The target is a bacterial DUF6129 domain-containing protein.

Target sequence: MITTNQVNAIAAEIEALGVDESTISVLRQQYQSIHFTYCMDDDLPNNTPVIEHKDFNLYLVDGREHCLCLTNDYEAATGIVVAEVIAD

Starting minibinder sequence: SEKELLAKKKSADRKYIALMKAHKKARQAIKKMSKKDALKVVEAMRKASEAVKKEVREVVRLTGEPEFPTMLMLIDIAFGNLVKEYNKLN

A model of the two together, with the target as the first chain:
């Protein structure tokens, strides 16, 4: 379970620190119950992010019961994908 | 040992990031290619994706950290997107 308050706080932190490996490491230390994975936003063209930003989008992952998938259900969510937005 | 596991985690993470950046470049590059030349890129990316997945699966086996299984899902999504772009070619 991930809360909207956590997602908003995480988004604000990424905005302040930038989208890079060190930011992911900081988030993993601060939110030990949430797993974080990086990707390029254009990997996910048909998914709806829970956070839209000019430099990144955030997506939720349901990692329960050995079945990993993207979700918009906060109750089911176990992790976050940080998807970097790079202009063509 | 802990040092060996940490090294495997770092190697897998580094190769995963490089692979995902290569997937972005591949999707862009094949738009300008003949279907014959684009197929060579798709097959090269299939082999590269499977090689990285093999390393990530090793880390998944050795640790319960869910970001590594998430990498497997995202690689499959990226490769599927490359195939979709390939199928749009003449």
């Amino acid at each position: 379970m991930i809360t909207t308050n956590q997602v908003n706080a995480i988004a604000a932190e990424i905005e302040a620190l930038g989208v890079d490996e060190s930011t992911i490491s900081v988030l993993r230390q601060q939110y030990q119950s949430i797993h974080f994975t990086y990707c390029m936003d254009d990997d996910l063209p048909n998914n709806t992010p829970v956070i839209e930003h000019k430099d990144f989008n955030l997506y939720l992952v349901d990692g329960r019961e050995h079945c990993l998938c993207l979700t918009n259900d906060y109750e089911a969510a176990t992790g976050i994908v940080v998807a970097e937005v790079i202009a063509d | 040992s802990e040092k060996e596991l940490l090294a495997k985690k770092k190697s897998a993470d580094r190769k995963y990031i490089a692979l995902m950046k290569a997937h972005k470049k591949a999707r862009q590059a094949i738009k300008k290619m003949s279907k014959k030349d684009a197929l060579k890129v798709v097959e090269a990316m299939r082999k590269a994706s499977e090689a990285v997945k093999k390393e990530v699966r090793e880390v998944v086996r050795l640790t319960g950290e869910p970001e590594f299984p998430t990498m497997l899902m995202l690689i499959d999504i990226a490769f599927g997107n490359l195939v979709k772009e390939y199928n749009k070619l003449n």

All structures and outcomes here are computed predictions, and none has been confirmed by experiment.

The first round makes the substitution E67->L in binder helix 3, and its predicted effect on binding is roughly neutral. The glutamate only grazes the target, whereas leucine rests against target H35. Other contacts come and go, perhaps offsetting one another, and the starting design remains the baseline, the best design so far.

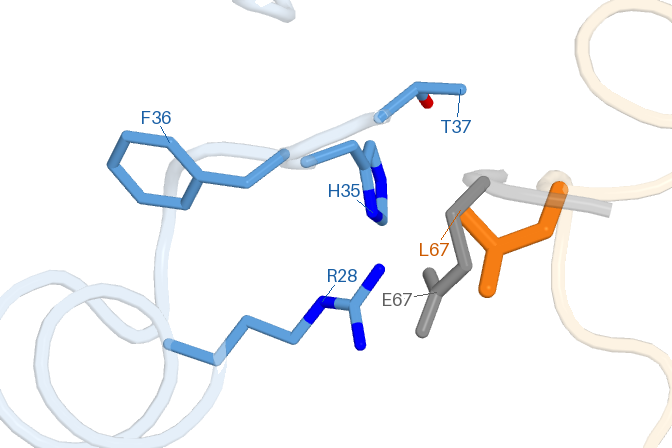
E67->L near target R28, H35, F36 and T37, with the old side chain gray, the new one orange and target residues blue. In every panel, a dashed line is a polar contact in that particular model; the description keeps to bonds found in a majority of the models.

Round 2 tries P69->K in helix 3, and the predicted affinity exceeds that of the baseline. Both residues lie against target L68, but binder E67 gains a backbone hydrogen bond to target T37, and binder L74 moves from target T37 to C39. Removing proline's constraint on the backbone may let the helix settle differently. K69 is carried forward.

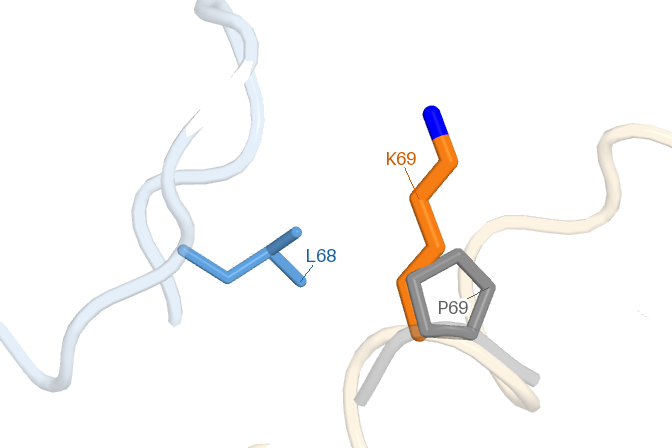
P69->K beside target L68.

What R27->K in helix 1 does in round 3 is boost predicted binding. Lysine keeps the arginine's hydrogen bond to the backbone of target D42 and its salt bridge with D43, and adds a salt bridge with D42. The shorter cation may fit this acidic pair better, despite some lost packing elsewhere. K27 joins the baseline.

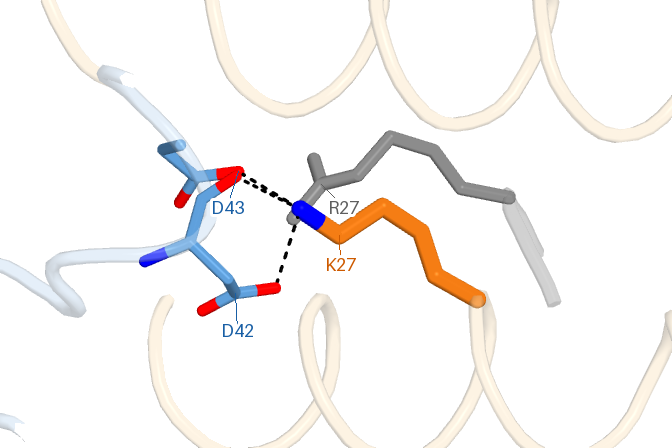
R27->K beside target D42 and D43.

Relative to the baseline, D13->V in helix 1 and E67->D in round 4 greatly weaken the modeled association. Valine removes a negative charge near target E21 but makes no lasting contact. Aspartate at 67 keeps the salt bridge that the baseline's glutamate now makes with target R28, yet loses the backbone hydrogen bond to target T37. Binder Y16 also comes away from that threonine. Either substitution could be responsible, and both are dropped.

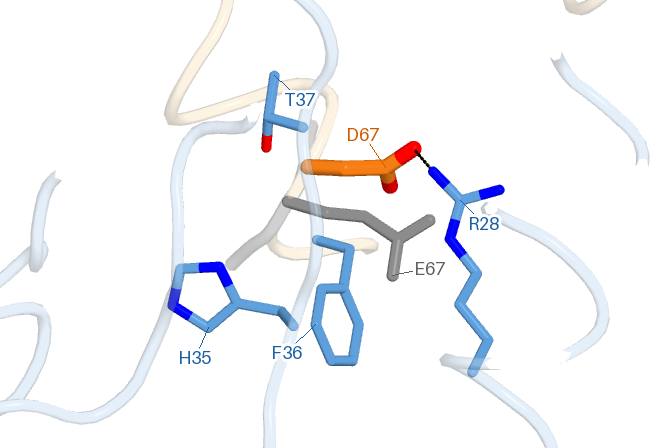
E67->D with target R28, H35, F36 and T37.

With I30->V in helix 1 and E67->Q in round 5, the predicted complex seems more tightly bound. Position 30 has no stable contact with the target before or after. Glutamine gives up the salt bridge to target R28 but retains the backbone bond to T37, and binder N81 gains a hydrogen bond to target D43. A charge at 67 thus appears dispensable. Both substitutions are kept, though their contributions cannot be separated.

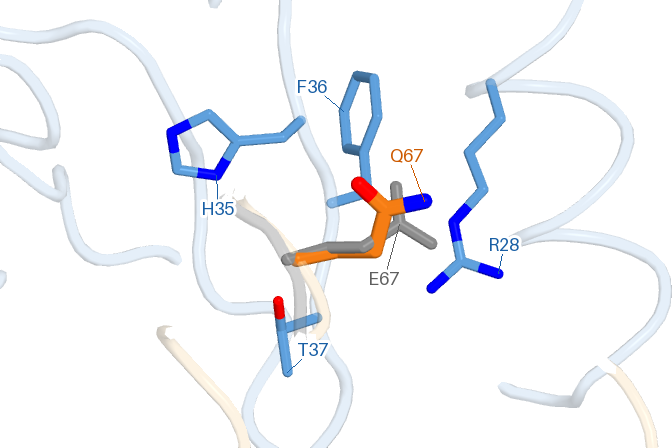
E67->Q with target R28, H35, F36 and T37.

In round 6, the modeled complex suggests that Q67->F and M73->F, both in helix 3, loosen binding sharply. F67 spreads over target H35, F36, T37, V61 and G79. However, where the flexible methionine reaches target L68, C69 and L70, F73 reaches only L68. The binder also shifts on the target, which suggests that one or both rings are too bulky for the earlier fit. The baseline stands.

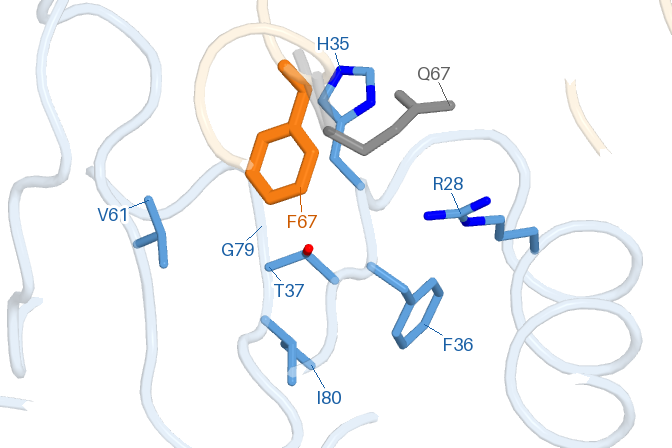
Q67->F among target H35, F36, T37, V61 and G79.

Round 7 tests I77->K in helix 3, and the computed effect on binding is about neutral. Lysine leans on target L44 as isoleucine does, presumably through its hydrocarbon stem. Hydrogen bonds from binder K27 to the target D42 backbone and from the binder Q67 backbone to target T37 disappear without an evident net cost. The substitution is not adopted.

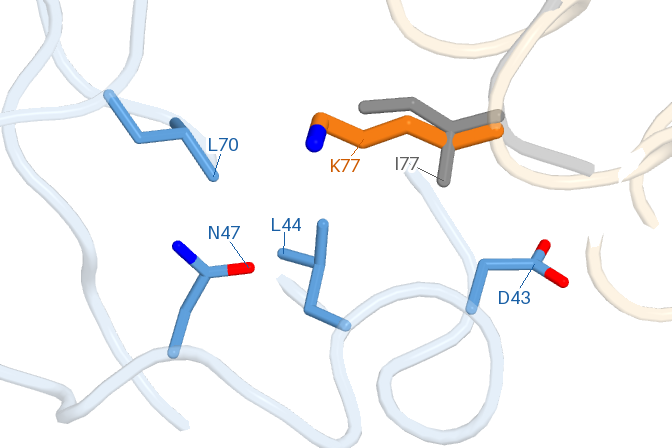
I77->K near target D43, L44, N47 and L70.

The predicted affinity conferred by P66->F, K69->E and A78->S, all in helix 3, trails that of the baseline in round 8. F66 extends its packing from target H35 to G63 and L68, and S78 hydrogen-bonds to target D43. Against that, E69 largely lets go of target L68, while binder M73 and L74 lose target L70 and C39, respectively. The lost nonpolar packing may outweigh the gains, and none of the three is kept.

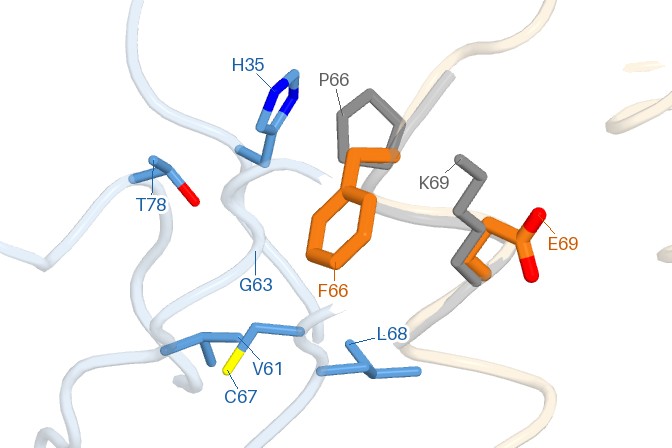
P66->F and K69->E near target H35, G63 and L68.

What Y16->F in helix 1 does in round 9 is reduce predicted binding severely. Tyrosine sits against target T37 and hydrogen-bonds to the backbone of target Y38. Phenylalanine only brushes those residues, and binder N81 also loses a hydrogen bond to target D43. Because only a hydroxyl is removed, its bond probably anchors this part of the interface. Y16 stays.

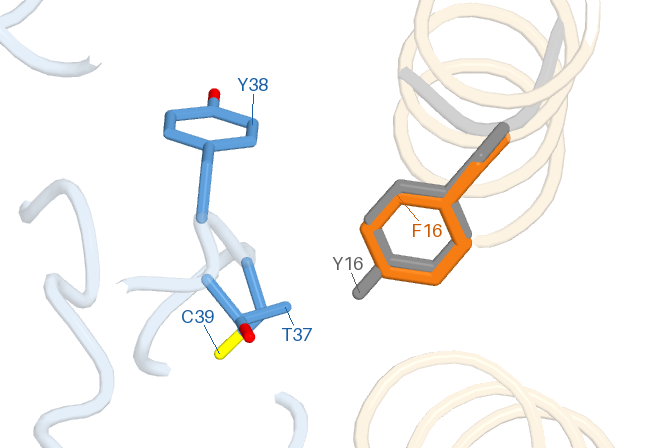
Y16->F beside target T37, Y38 and C39.

Round 10 combines K21->L in helix 1 with P66->E and A78->R, which together weaken the predicted association relative to the baseline. L21 meets target M40, E66 hydrogen-bonds to target T78, and R78 bonds to the target M40 backbone and pairs with D42. Meanwhile binder Y16, I17 and K24 lose their packing against target T37, E21 and D42, respectively. The new contacts may come at the expense of how helix 1 sits, and the set is discarded.

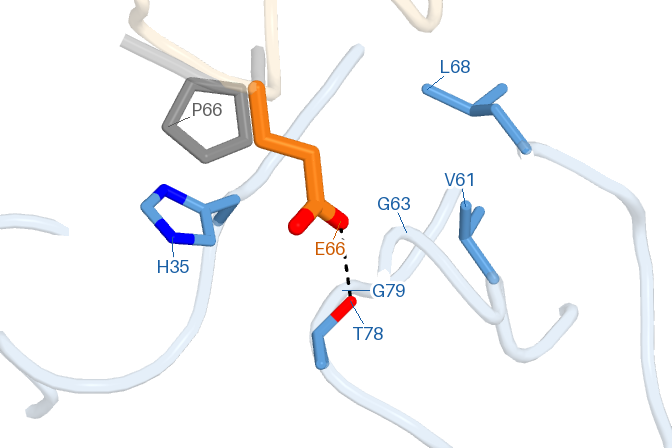
P66->E near target H35, L68 and T78.

With R14->K in round 11, the modeled complex seems about as tightly bound as the baseline. Neither side chain at this helix 1 position holds a contact with the target, and the positive charge is conserved, so there is little to disturb. The baseline keeps R14.

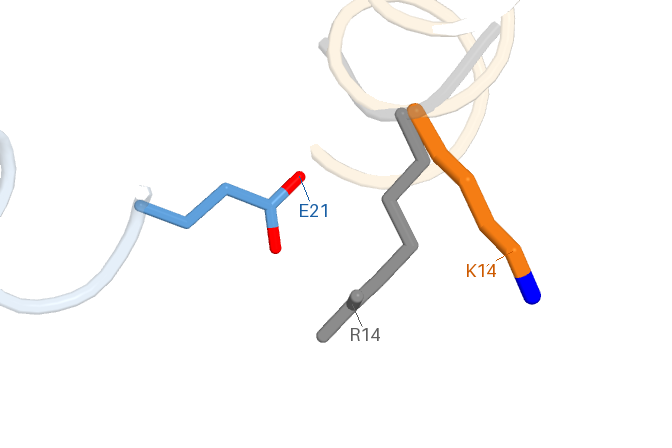
R14->K with target E21.

The modeled complex in round 12 suggests that D13->K and A78->N loosen binding greatly. Reversing the charge at 13 trades one likely repulsion for another, since aspartate lies near target E21 and lysine lies near target R28. N78 hardly reaches the target. Binder Y16 also loses its packing on target T37, as does binder K24 on target M40 and I86. Neither substitution is retained.

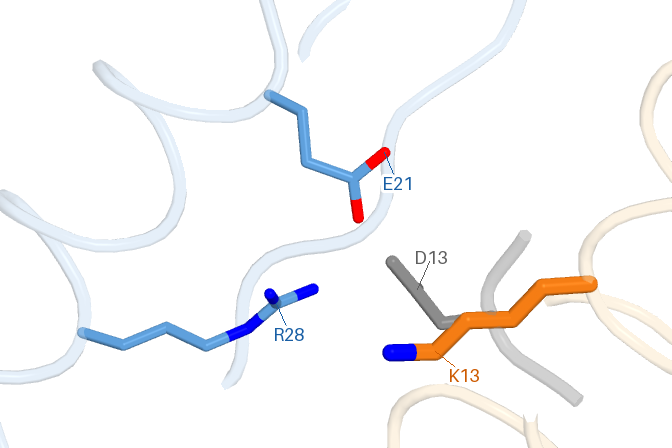
D13->K with target E21 and R28.

Round 13 brings R14->G together with T70->V and M71->F in helix 3, and the predicted effect on binding is strongly negative. V70 keeps the threonine's contact with target T37, and F71 now presses on it too. Binder Y16 and Q67 lose their contacts with that residue, and binder K69 leaves target L68. The new ring may crowd the site, or glycine may destabilize helix 1, but the round cannot distinguish these causes. The baseline is unchanged.

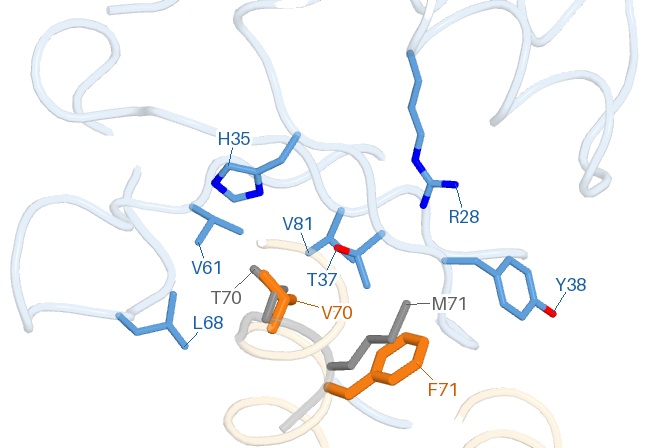
T70->V and M71->F near target R28, T37, V61 and V81.

The computed affinity conferred by Y16->Q and T70->I in round 14 roughly equals that of the baseline. Glutamine loses the ring's packing on target T37 but preserves the hydrogen bond to the target Y38 backbone, while I70 touches target V61 as well as T37. Set beside Y16->F, this suggests that the hydrogen bond matters more than the ring, although I70 may be compensating. Y16 and T70 remain.

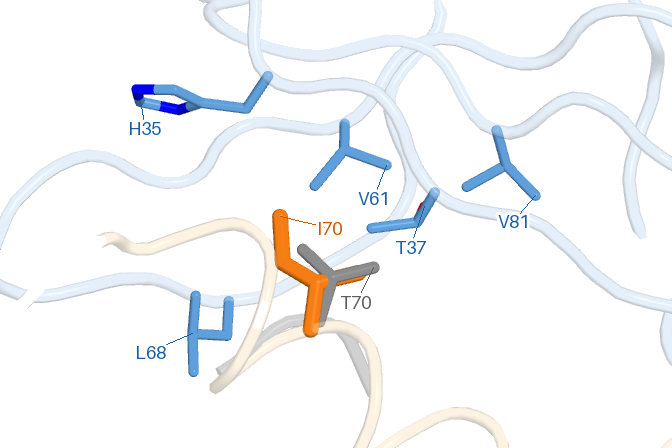
T70->I near target H35, T37, V61 and V81.

What K27->L and P66->F do in round 15 is cut predicted binding by a large margin. Leucine cannot make lysine's salt bridges with target D42 and D43 or its hydrogen bond, and it finds no lasting contact instead. F66 adds target G63 to the contact with H35. Leaving the acidic pair without this partner is a plausible cause, though F66 also appears in the weaker design of round 8. Both are set aside.

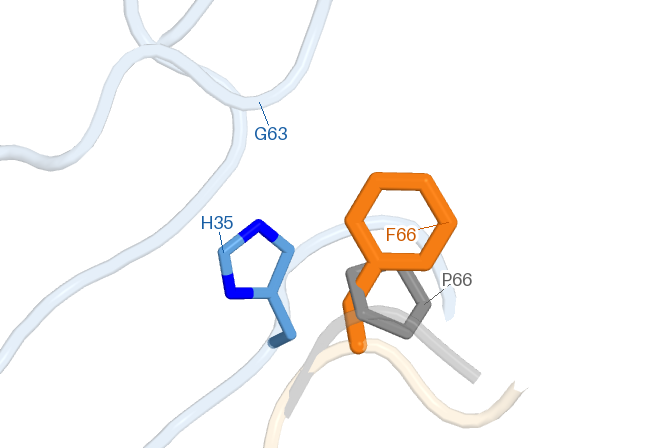
P66->F beside target H35 and G63.

Relative to the baseline, I17->V in helix 1 leaves the predicted association essentially unaltered in round 16. The smaller valine no longer reaches target E21 but still lies against target Y38, so the contact with E21 appears to contribute little. I17 is retained.

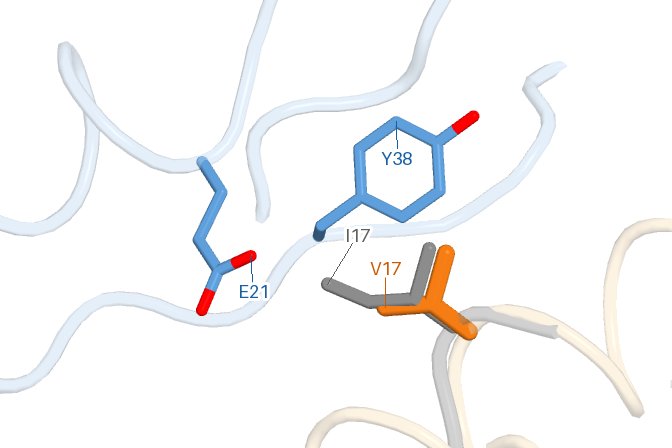
I17->V beside target E21 and Y38.

With A78->N and N81->Q in helix 3, the predicted complex in round 17 seems much more loosely bound. N78 gains a hydrogen bond to target D43, but the longer Q81 loses the bonds that asparagine makes to that residue's backbone and side chain. Binder Y16, K24 and K27 lose contacts too. Asparagine's reach may suit position 81, although no round changes it alone. The pair is rejected.

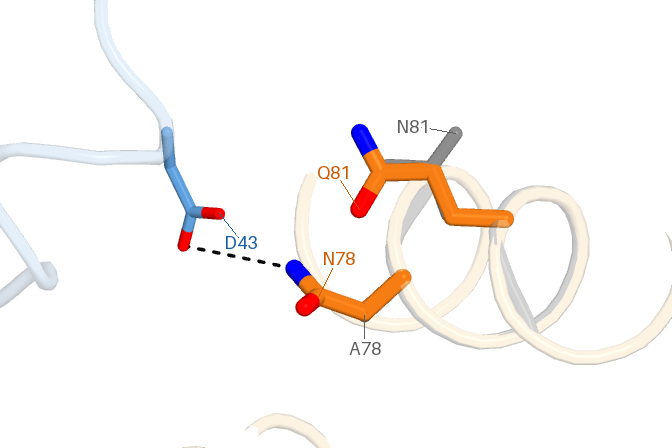
N81->Q and A78->N beside target D43, with the old binder laid onto the new pose.

In round 18, the modeled complex suggests that I17->L and K21->A loosen binding markedly. Leucine touches target E21 and Y38 just as isoleucine does, and alanine removes only glancing contacts with target Y38 and M40. These local changes do not explain so large a drop, though farther off binder K24 and K27 lose contacts with target D42, and binder Q67 loses its bond to target T37. The baseline holds.

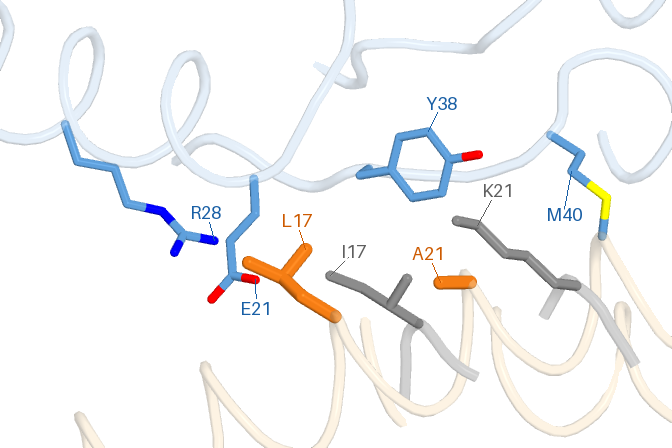
I17->L and K21->A near target E21, R28, Y38 and M40.

Round 19 combines D13->E, P66->G and I77->K, and the predicted effect on binding is positive. Where aspartate sits near the like charge of target E21, the longer glutamate forms a salt bridge with target R28. G66 and K77 only skim target H35 and L44, which their predecessors rest against, and binder N81 loses its bond to the target D43 side chain. The new salt bridge is a plausible source of the gain, especially as I77->K alone is about neutral, but D13->E is never tested separately. All three are kept.

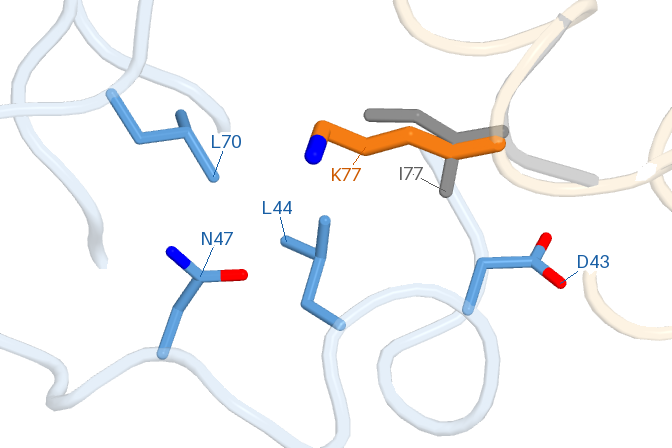
I77->K near target D43, L44, N47 and L70.

This design is the best overall, and it is predicted to bind far better than the start, with a confidently modeled interface. It carries D13->E, R27->K, I30->V, P66->G, E67->Q, P69->K and I77->K.

Final sequence: SEKELLAKKKSAERKYIALMKAHKKAKQAVKKMSKKDALKVVEAMRKASEAVKKEVREVVRLTGEGQFKTMLMLIDKAFGNLVKEYNKLN

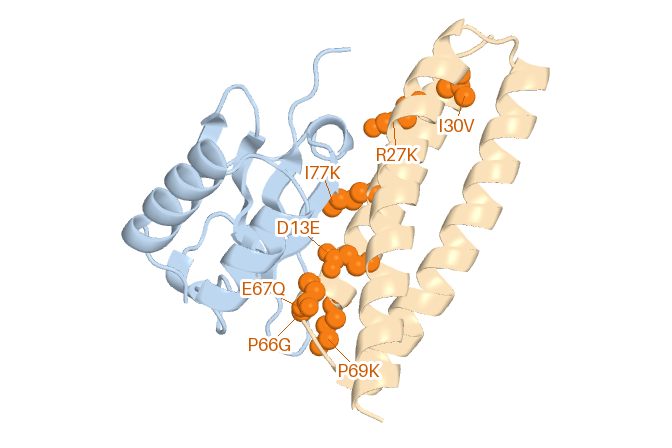
The whole final complex, with the target pale blue, the binder pale orange and the side chains that differ from the start as orange spheres.

On binder helix 1, the predictions favor a side chain at 16 that can hydrogen-bond to the target Y38 backbone, as tyrosine does, beside a branched nonpolar residue such as isoleucine or valine at 17. They also favor positive charge facing the target's acidic patch, with binder K24 pairing with target D42 and D88, and binder K27 with target D42 and D43. At 13, an acid long enough to reach target R28 appears useful, though that evidence comes from a combined change.

On helix 3, the favored design lays K69, T70, M73 and L74 across the target surface formed by T37, C39, L68, C69, L70 and V81, with lysine preferred to proline at 69. Binder Q67 bonds through its backbone to target T37, and binder N81 bonds to the backbone of target D43. The predictions argue most directly against removing the hydrogen bond at 16. From combined changes, they also caution against a nonpolar residue at 27, a longer amide at 81 and added phenylalanines along helix 3, where extra contacts repeatedly come with the loss of existing ones.